The binder, an antibody Fv, covers a patch of strands and neighbouring loops on a phage protein from Streptococcus. The patch mixes hydrophobic side chains with charged ones and includes a long loop with exposed backbone.

Target sequence: MKNRIIDVFKVVNCLLVITVENPDFEDLRVNQFVKIGDKKYRVRSVPMIHSTPPQSVLNRDTFTIDYTDDEWLDKEAVFTTN

Starting design: VH: EVQLQESGPSLVKPSQTLSLTCSVTGDSVSRNDWSWIRKFPGNKLEYMGYIDYKGKSYYHPSLKSRISITRDTSKNQHYLQLSSVTTEDTATYYCANGGLEYWGEGTLVTVSA VL: DIVLTQSPATLSVTPGDSVSLSCRASQSVDVLLHWYQQKSHESPRLLIKYMSRLESGIPSRFSGSGSGTDFTLSINSVETEDFGMYFCQQSFGSPVTFGGGTKLEIK

Modelled complex:
């Protein structure tokens, strides 16, 4: 699975910090659209360095979206190519 | 457990190239991002850059003309080279993983004539 | 460059006191603000990622709060092993930058 969500940190009423494994994107941009499940979000920010989640994982990247109560762990993130 | 250890000369003359090695145990250099950070006298920390798991390097803009971060996956090591050093490059140099979760012990490098 | 200004520069306290350390960013860093501890003769130790995510193995007396430009590291009931330097670091913008540090020392 490309862009499998392996970690989600929720800053309640602010944002989610999402880490994916097996990323298929090269230059993720702020305001690019990402689809997760049946919902669509804008990439809010892209950290300059990538956090390592508690589990050791290869090939990972991190981005943020606006806060949601939805549970996105283990889902695929699908980015729109522009 | 992942462990990082810096090695290299503790004294470098101005205009020379500073070369440091970070030896990694407990993880594969090819599987992670790897960072270099330095701490100046007076407790100022500077993020110098990193090499990502694909082997592409990213540098602090002020160092870009004279820094190189590379790796050797067969030796499980990554490297810092800083050319044309001056006394302003005197600092303790740390290697760390990309997320700065685990750090080496640091090595003091003095640039002096 | 995004400048992180930490205050106070030095904070003198007695063990058992509760304290707050400030980090202010020159522009919004969202919640991409992280906290490190560095004791004498040791390497930096990550305490908190993303403003408020406590790292594994870090005591629960440490917590982080804020957003945007104003961030706080709180230590409830300071213990003797907590004395040392504390740094904030942002990963929102290039280059990645650190604050100037706050020294937590015994009164």
């Amino acid at each position: 699975m490309k862009n499998r969500i392996i970690d989600v940190f929720k800053v309640v009423n602010c944002l989610l910090v999402i880490t994916v494994e097996n990323p298929d994107f090269e230059d993720l941009r702020v305001n690019q659209f990402v689809k997760i499940g049946d919902k669509k979000y804008r990439v809010r920010s892209v950290p300059m360095i990538h956090s390592t989640p508690p589990q050791s994982v290869l090939n990972r990247d991190t981005f943020t979206i606006d806060y949601t109560d939805d549970e996105w762990l283990d889902k695929e993130a699908v980015f729109t190519t522009n | 457990e992942v462990q990082l250890q810096e090695s290299g000369p503790s004294l470098v003359k101005p205009s020379q190239t500073l070369s440091l090695t970070c030896s990694v145990t407990g993880d594969s250099v090819s599987r992670n991002d790897w960072s270099w950070i330095r701490k100046f006298p007076g407790n100022k920390l500077e993020y110098m850059g990193y090499i990502d798991y694909k082997g592409k390097s990213y540098y602090h803009p002020s160092l870009k003309s004279r820094i190189s971060i590379t790796r050797d996956t067969s030796k499980n090591q990554h490297y810092l080279q800083l050319s044309s050093v001056t006394t302003e490059d005197t600092a303790t140099y740390y290697c760390a993983n990309g997320g700065l979760e685990y750090w080496g012990e640091g090595t003091l490098v003095t640039v002096s004539a | 460059d995004i400048v992180l200004t930490q205050s106070p520069a030095t904070l003198s306290v007695t063990p058992g006191d509760s304290v707050s350390l400030s980090c202010r960013a020159s522009q919004s860093v969202d919640v991409l603000l992280h906290w490190y501890q560095q004791k004498s003769h040791e390497s930096p130790r990550l305490l908190i990622k993303y403003m408020s995510r406590l790292e594994s193995g870090i005591p629960s007396r440490f917590s982080g709060s804020g957003s945007g430009t104003d961030f706080t590291l709180s230590i409830n009931s300071v213990e003797t092993e907590d004395f040392g330097m504390y740094f904030c670091q942002q990963s929102f913008g290039s280059p990645v930058t650190f604050g100037g540090g706050t020294k937590l020392e015994i009164k």

Residues are numbered sequentially along each chain, without an antibody numbering scheme. At the start, the light chain lies over the target's strand residues Phe9, Val11, Leu15 and Val17 and forms salt bridges with Asp7 and Arg44. Both chains meet the target loop from Pro47 to Thr52, and the heavy chain extends to Leu58 and Asn59.

Every verdict on binding comes from a prediction of the interface, so structures and outcomes alike are computed, not measured. Each round is compared with the parent, the best design so far.

## Round 1

Q: What happens with heavy-chain Y53P + light-chain R53K?

A: The pair underperforms in silico. Heavy-chain Tyr53, in CDR-H2, rests against target Asn59, which proline only grazes. In CDR-L2, lysine keeps the arginine's salt bridge to target Asp7 and its packing on Phe9. The proline is the likelier cause, since it gives up contact and constrains the backbone, but the mutations are not tested separately.

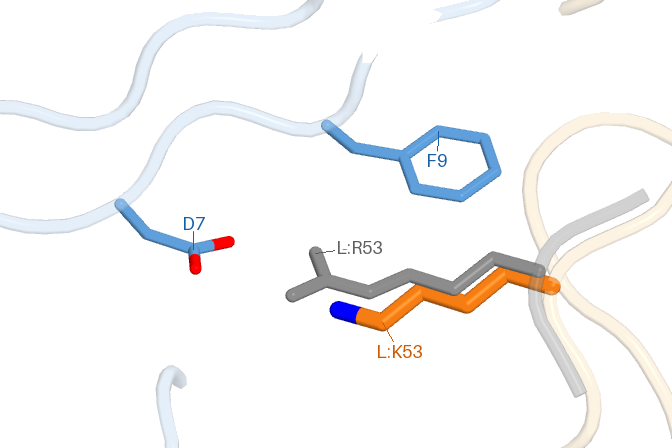
Light-chain R53K near target Asp7 and Phe9, with the old side chain gray, the new one orange and target residues blue, as in all close-ups. The close-ups each come from a single predicted structure, whose polar contacts are dashed; only those that persist from model to model count as bonds in the text.

## Round 2

Q: How does heavy-chain N32Y fare?

A: Predicted affinity stays about level. This CDR-H1 asparagine lies at the fringe of target Thr52 and Arg60, whereas tyrosine packs against Thr52. The added contact brings no clear benefit, and the parent stays.

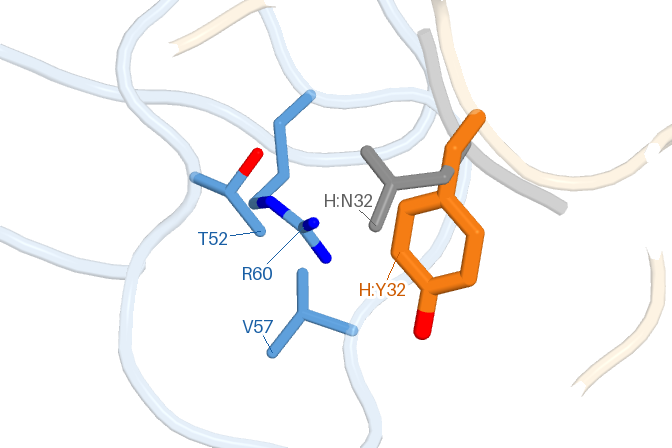
Heavy-chain N32Y beside target Thr52, Val57 and Arg60.

## Round 3

Q: What comes of heavy-chain Y50F + light-chain G93H?

A: The prediction is essentially a tie. Heavy-chain Tyr50, in CDR-H2, leans on target Ile49, while phenylalanine merely brushes Met48. Light-chain position 93, in CDR-L3, makes only glancing contact with Met48 as either glycine or histidine. Elsewhere, light-chain Tyr50 gains a hydrogen bond to target Ser51. Either the changes offset each other or none matters much, and neither mutation is kept.

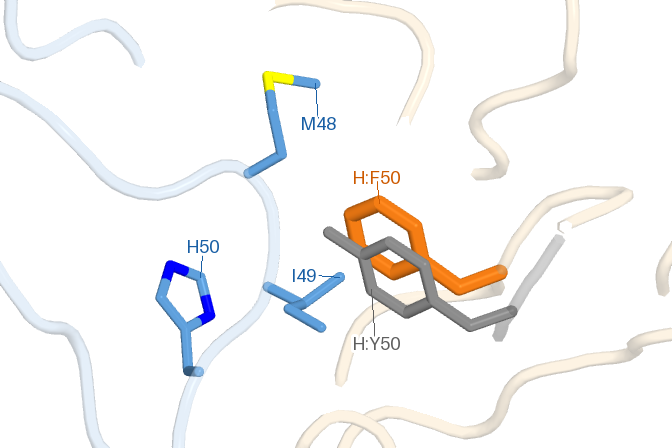
Heavy-chain Y50F with target Met48, Ile49 and His50.

## Round 4

Q: What is the effect of heavy-chain Y53W?

A: The variant and the parent perform about equally in silico. Tryptophan lies against target Asn59 as tyrosine does. This spot seems to accept either aromatic without rewarding the larger ring, and tyrosine remains.

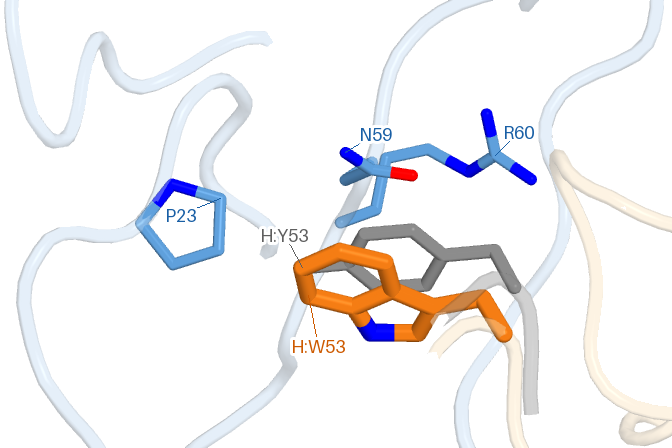
Heavy-chain Y53W near target Pro23, Asn59 and Arg60.

## Round 5

Q: How does heavy-chain G98I + G99H compare with the parent?

A: It comes out behind in the prediction. In the parent's CDR-H3, Gly98 skims target Ile49 and His50, and Gly99 forms a backbone-to-backbone hydrogen bond with His50. The new isoleucine packs on Ile49 and the new histidine on His50 and Ser51, and light-chain Val96 also reaches Ile49. However, the backbone bond disappears, as does the hydrogen bond from light-chain Lys49 to target Ser51. The glycines probably permit a close backbone approach that is worth more than the extra packing.

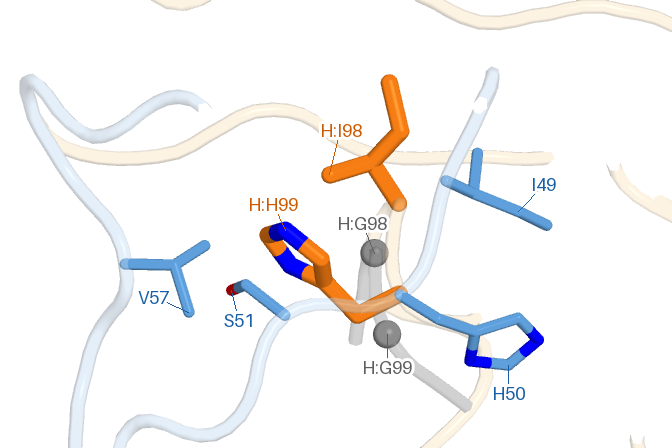
Heavy-chain G98I + G99H with target Ile49, His50, Ser51 and Val57.

## Round 6

Q: What does light-chain L32Y + S94F do?

A: It is computed to be strongly unfavorable. In the parent, Leu32 of CDR-L1 sits against target Pro47, and Ser94 of CDR-L3 against Met48. The variant cannot be placed on the target with confidence, so its contacts are unknown. Crowding by either new ring is a plausible explanation.

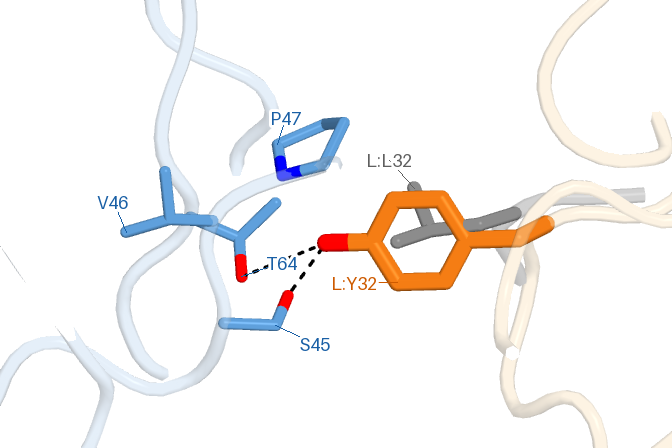
Light-chain L32Y near target Ser45, Val46, Pro47 and Thr64.

## Round 7

Q: Where does heavy-chain Y50I + light-chain Y50I land?

A: It lands far behind in the prediction, with no reliable binding arrangement. The heavy-chain tyrosine contacts target Ile49, while the light-chain one, in CDR-L2, spreads across Phe9, Val17 and Ser51. Isoleucine is hydrophobic but lacks a ring's flat face and reach. The broader light-chain contact may be the costlier loss, though the pair cannot settle that.

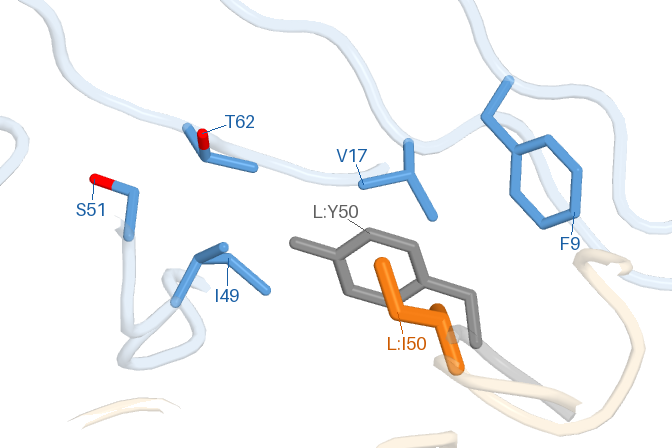
Light-chain Y50I among target Phe9, Val17, Ile49, Ser51 and Thr62.

## Round 8

Q: What follows from light-chain D30R + L32F?

A: Predicted affinity falls steeply, and the modelled complex is too uncertain to yield contacts. The parent's Asp30, in CDR-L1, forms a salt bridge with target Arg44, so arginine here would swap attraction for repulsion. Phenylalanine meanwhile replaces the leucine against target Pro47. Both this round and round 6 put a ring at position 32, which casts suspicion on bulk there, but the charge reversal could be enough alone.

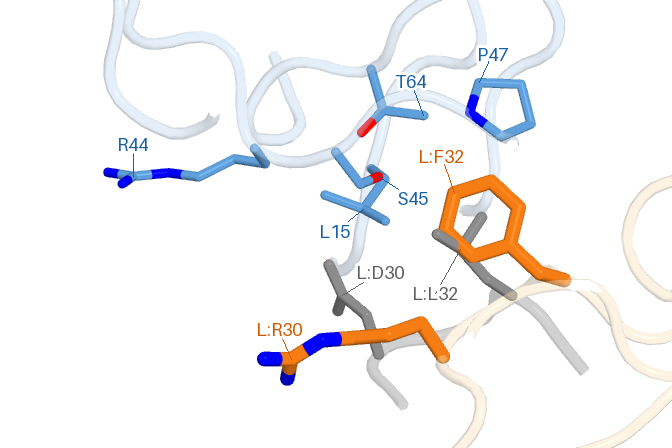
Light-chain D30R + L32F with target Leu15, Arg44, Ser45, Pro47 and Thr64.

## Round 9

Q: How does light-chain Y50F perform?

A: It is computed to be roughly neutral. Phenylalanine covers target Phe9, Val17 and Ser51 just as tyrosine does, and light-chain Val96 picks up contact with Ile49. The ring appears to do the work, with the hydroxyl dispensable. The parent keeps its tyrosine.

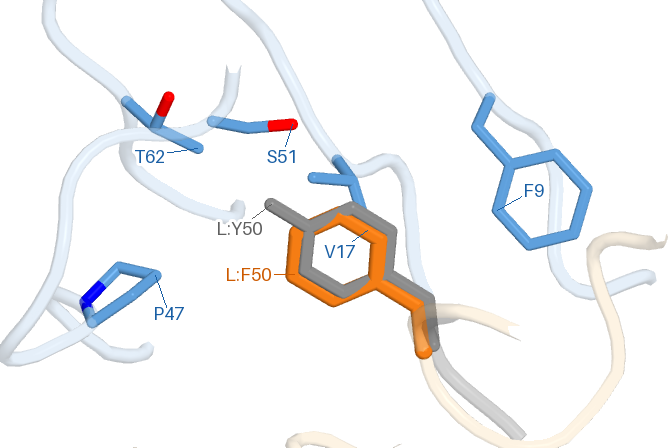
Light-chain Y50F near target Phe9, Val17, Pro47, Ser51 and Thr62.

## Round 10

Q: What is the result of light-chain V31F + Y50W?

A: Predicted affinity hardly moves. In CDR-L1, phenylalanine takes over the valine's contacts with target Val11 and Leu15. Tryptophan still covers Phe9 and Val17 but meets Ile49 in place of Ser51. The binder shifts on the target, and heavy-chain Tyr47 loses touch with Ile49. The larger rings seem to be accommodated without net gain, and they are not retained.

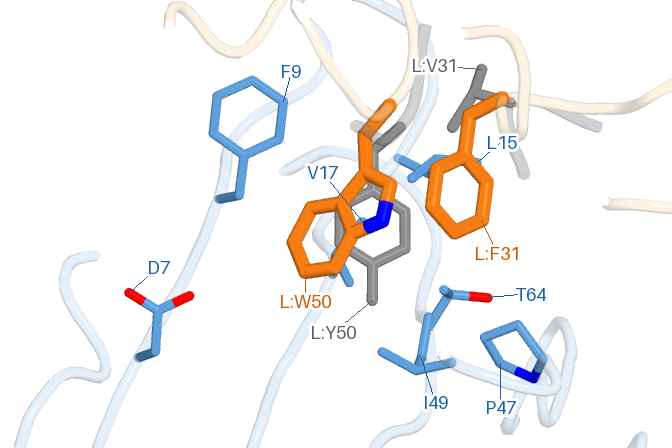
Light-chain V31F + Y50W with target Asp7, Phe9, Leu15, Val17, Pro47, Ile49 and Thr64.

## Round 11

Q: What happens with light-chain S91V?

A: It outperforms the parent in silico and becomes the new parent. Both serine and valine at this CDR-L3 position make a backbone-to-backbone hydrogen bond with target Met48 and pack against Ile49. Valine offers that isoleucine a nonpolar neighbour, which probably suits it better than a hydroxyl does. Nearby, heavy-chain Asp33 gains a hydrogen bond to target His50, while target Ser51 gains packing from light-chain Lys49 and a hydrogen bond from light-chain Tyr50.

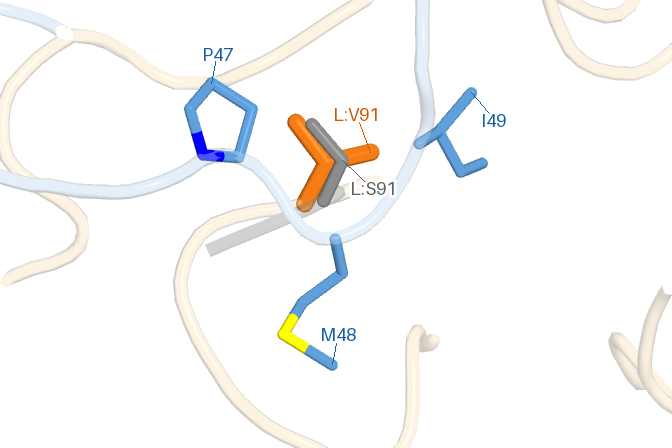
Light-chain S91V beside target Pro47, Met48 and Ile49.

## Round 12

Q: How does light-chain L32V + S94V fare?

A: The pair is computed to be unfavorable. The valines preserve the contacts with target Pro47 and Met48, respectively, and light-chain Phe92 gains one with Ser45. Yet heavy-chain Asp33 loses its bond to target His50, and light-chain Lys49 no longer packs on Ser51. A shorter residue at 32 or a branched one at 94 may seat the target loop less well, but the direct contacts do not show which.

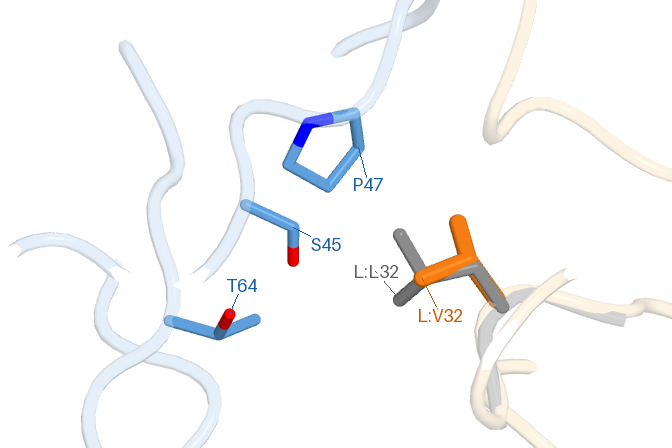
Light-chain L32V near target Ser45, Pro47 and Thr64.

## Round 13

Q: What does light-chain S52P do?

A: It underperforms by a wide margin in silico. Serine at this CDR-L2 position scarcely reaches target Phe9, while proline presses against both Phe9 and Val11. The losses lie farther off: heavy-chain Gly99 gives up its backbone bond to target His50, heavy-chain Glu101 its packing on Thr52, and light-chain Lys49 its packing on Ser51. The rigid proline may reshape CDR-L2 or tilt the binder, trading its hold on the target loop for a local contact.

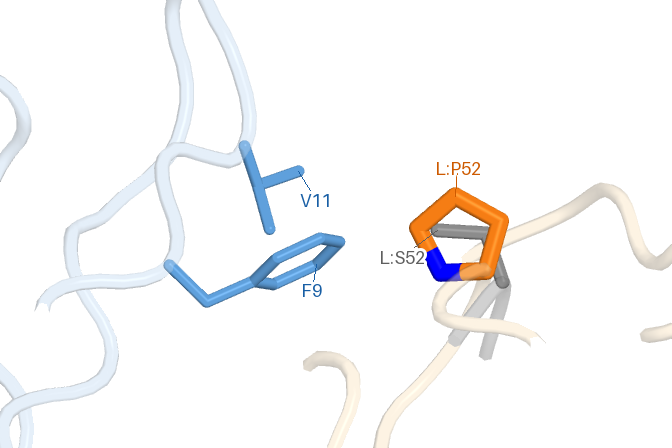
Light-chain S52P with target Phe9 and Val11.

## Round 14

Q: What comes of light-chain Y50R?

A: There is a large fall in predicted affinity, and no dependable model of the complex emerges. In the current parent, the tyrosine contacts target Phe9, Val17, Pro47 and Ser51 and hydrogen-bonds to Ser51. Arginine would bring a flexible, charged side chain onto this mostly nonpolar surface. Together with the phenylalanine, tryptophan and isoleucine variants, this points to a need for an aromatic ring.

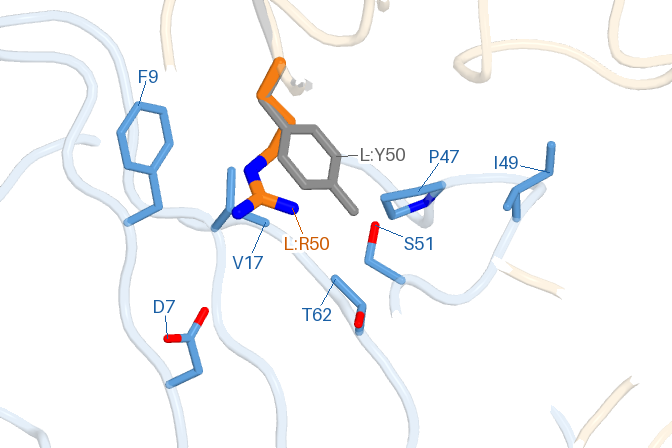
Light-chain Y50R, laid onto the parent's pose, with target Asp7, Phe9, Val17, Pro47, Ile49, Ser51 and Thr62.

## Round 15

Q: How does light-chain M51I + V91S compare?

A: The parent comes out ahead in the prediction. Position 51, in CDR-L2, only brushes target Val11 with either side chain, and Ser91 keeps the Met48 backbone bond and Ile49 contact. New packing joins heavy-chain Tyr50 to target Ile49, light-chain Asp30 to Leu15 and light-chain Phe92 to Ser45. Against that, the salt bridge to target Arg44, heavy-chain Asp33's bond to His50 and light-chain Val96's contact with Met48 all vanish. The result fits the preference for valine in round 11, although M51I may contribute.

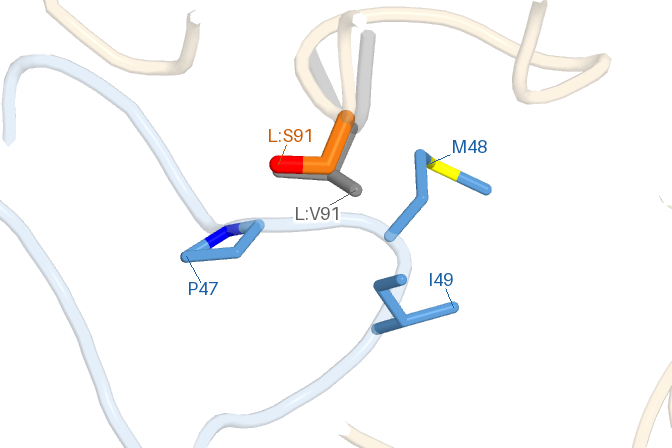
Light-chain V91S beside target Pro47, Met48 and Ile49.

## Round 16

Q: What is the effect of heavy-chain S30F + Y50L?

A: Little changes in silico, and the parent stays. Ser30, in CDR-H1, has no lasting contact with the target, and phenylalanine just grazes Leu58. Tyr50 now only skirts target Met48 and His50, and leucine makes no stable contact. The Asp33, Lys49 and light-chain Tyr50 interactions gained in round 11 disappear without evident cost, so they seem not to be essential.

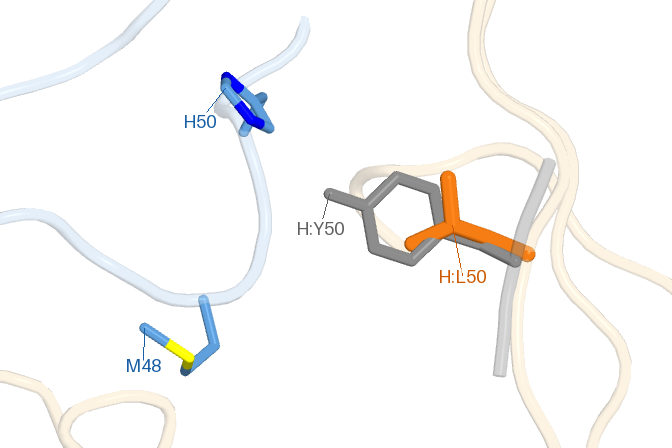
Heavy-chain Y50L near target Met48 and His50.

## Round 17

Q: Where does heavy-chain Y50N + N97S land?

A: Predicted affinity rises sharply, and this variant becomes the parent. Asn50 gives up the tyrosine's faint contacts with target Met48 and His50. Position 97, in CDR-H3, only grazes Thr52 both before and after. The gains appear at heavy-chain Arg31, which now hydrogen-bonds to the backbone of target Pro54 and Gln55 and packs against Gln55, while the interactions gained in round 11 again drop out. The smaller side chains may let CDR-H1 settle against the target loop. Their own contacts do not explain the improvement, and neither mutation can be credited alone.

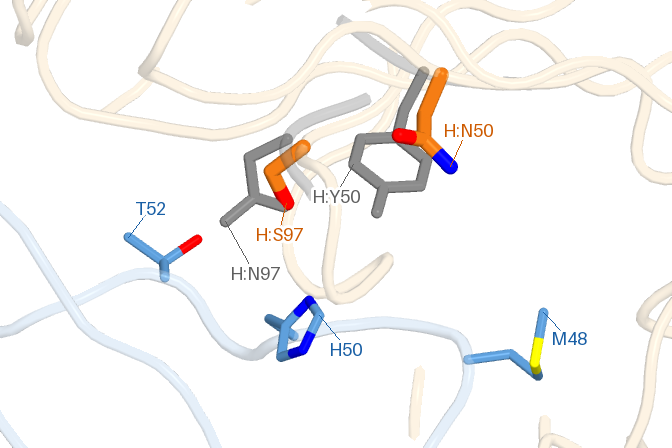
Heavy-chain Y50N + N97S with target Met48, His50 and Thr52.

## The overall best design

The round 17 design carries light-chain S91V and heavy-chain Y50N + N97S. It is far ahead of the start in the prediction, and its interface is modelled with confidence.

Final design: VH: EVQLQESGPSLVKPSQTLSLTCSVTGDSVSRNDWSWIRKFPGNKLEYMGNIDYKGKSYYHPSLKSRISITRDTSKNQHYLQLSSVTTEDTATYYCASGGLEYWGEGTLVTVSA VL: DIVLTQSPATLSVTPGDSVSLSCRASQSVDVLLHWYQQKSHESPRLLIKYMSRLESGIPSRFSGSGSGTDFTLSINSVETEDFGMYFCQQVFGSPVTFGGGTKLEIK

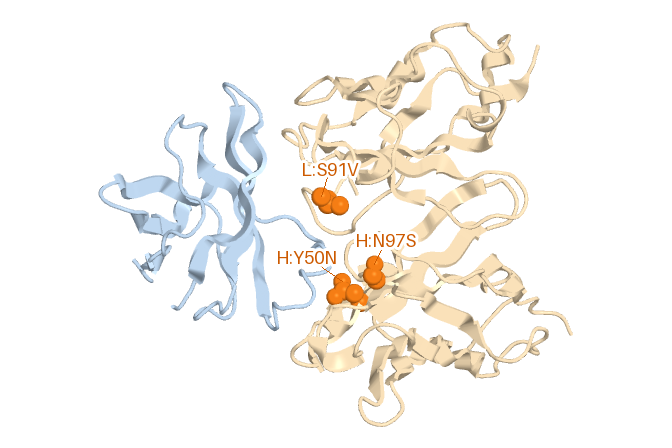
The whole final complex, with the target pale blue, the binder pale orange and side chains that differ from the start shown as orange spheres.

## What this target wants

The predictions favor a close fit along the target loop that begins at Pro47. Light-chain Val91 bonds to the Met48 backbone, and heavy-chain Gly99 to the His50 backbone. Target Ile49 is surrounded by heavy-chain Tyr47 and Leu100 and light-chain His34 and Val91, with valine preferred over serine at 91. Farther along, polar heavy-chain residues take over: Asn32 and Glu101 bond to Thr52, and Arg31 to the backbone of Pro54, Gln55 and Val57. Smaller polar residues at heavy-chain 50 and 97 are favored as a pair.

On the strands, the predictions favor an aromatic at light-chain 50 over target Phe9 and Val17, and accept valine or phenylalanine at light-chain 31 against Val11 and Leu15. Leucine remains the best-supported choice at light-chain 32, against Pro47. The final model also matches charges: light-chain Asp30 and Arg53 pair with target Arg44 and Asp7, and heavy-chain Asp33 and Lys54 with Arg60 and Glu26, though none of these bridges is tested alone.

The clearest mutations to avoid, by prediction, are arginine at light-chain 50 and proline at light-chain 52. Paired mutations also argue against rings at light-chain 32, a positive charge facing target Arg44, proline at heavy-chain 53 and bulky replacements for the CDR-H3 glycines. Added packing is not computed to help when it costs the hydrogen bonds to the target loop's backbone.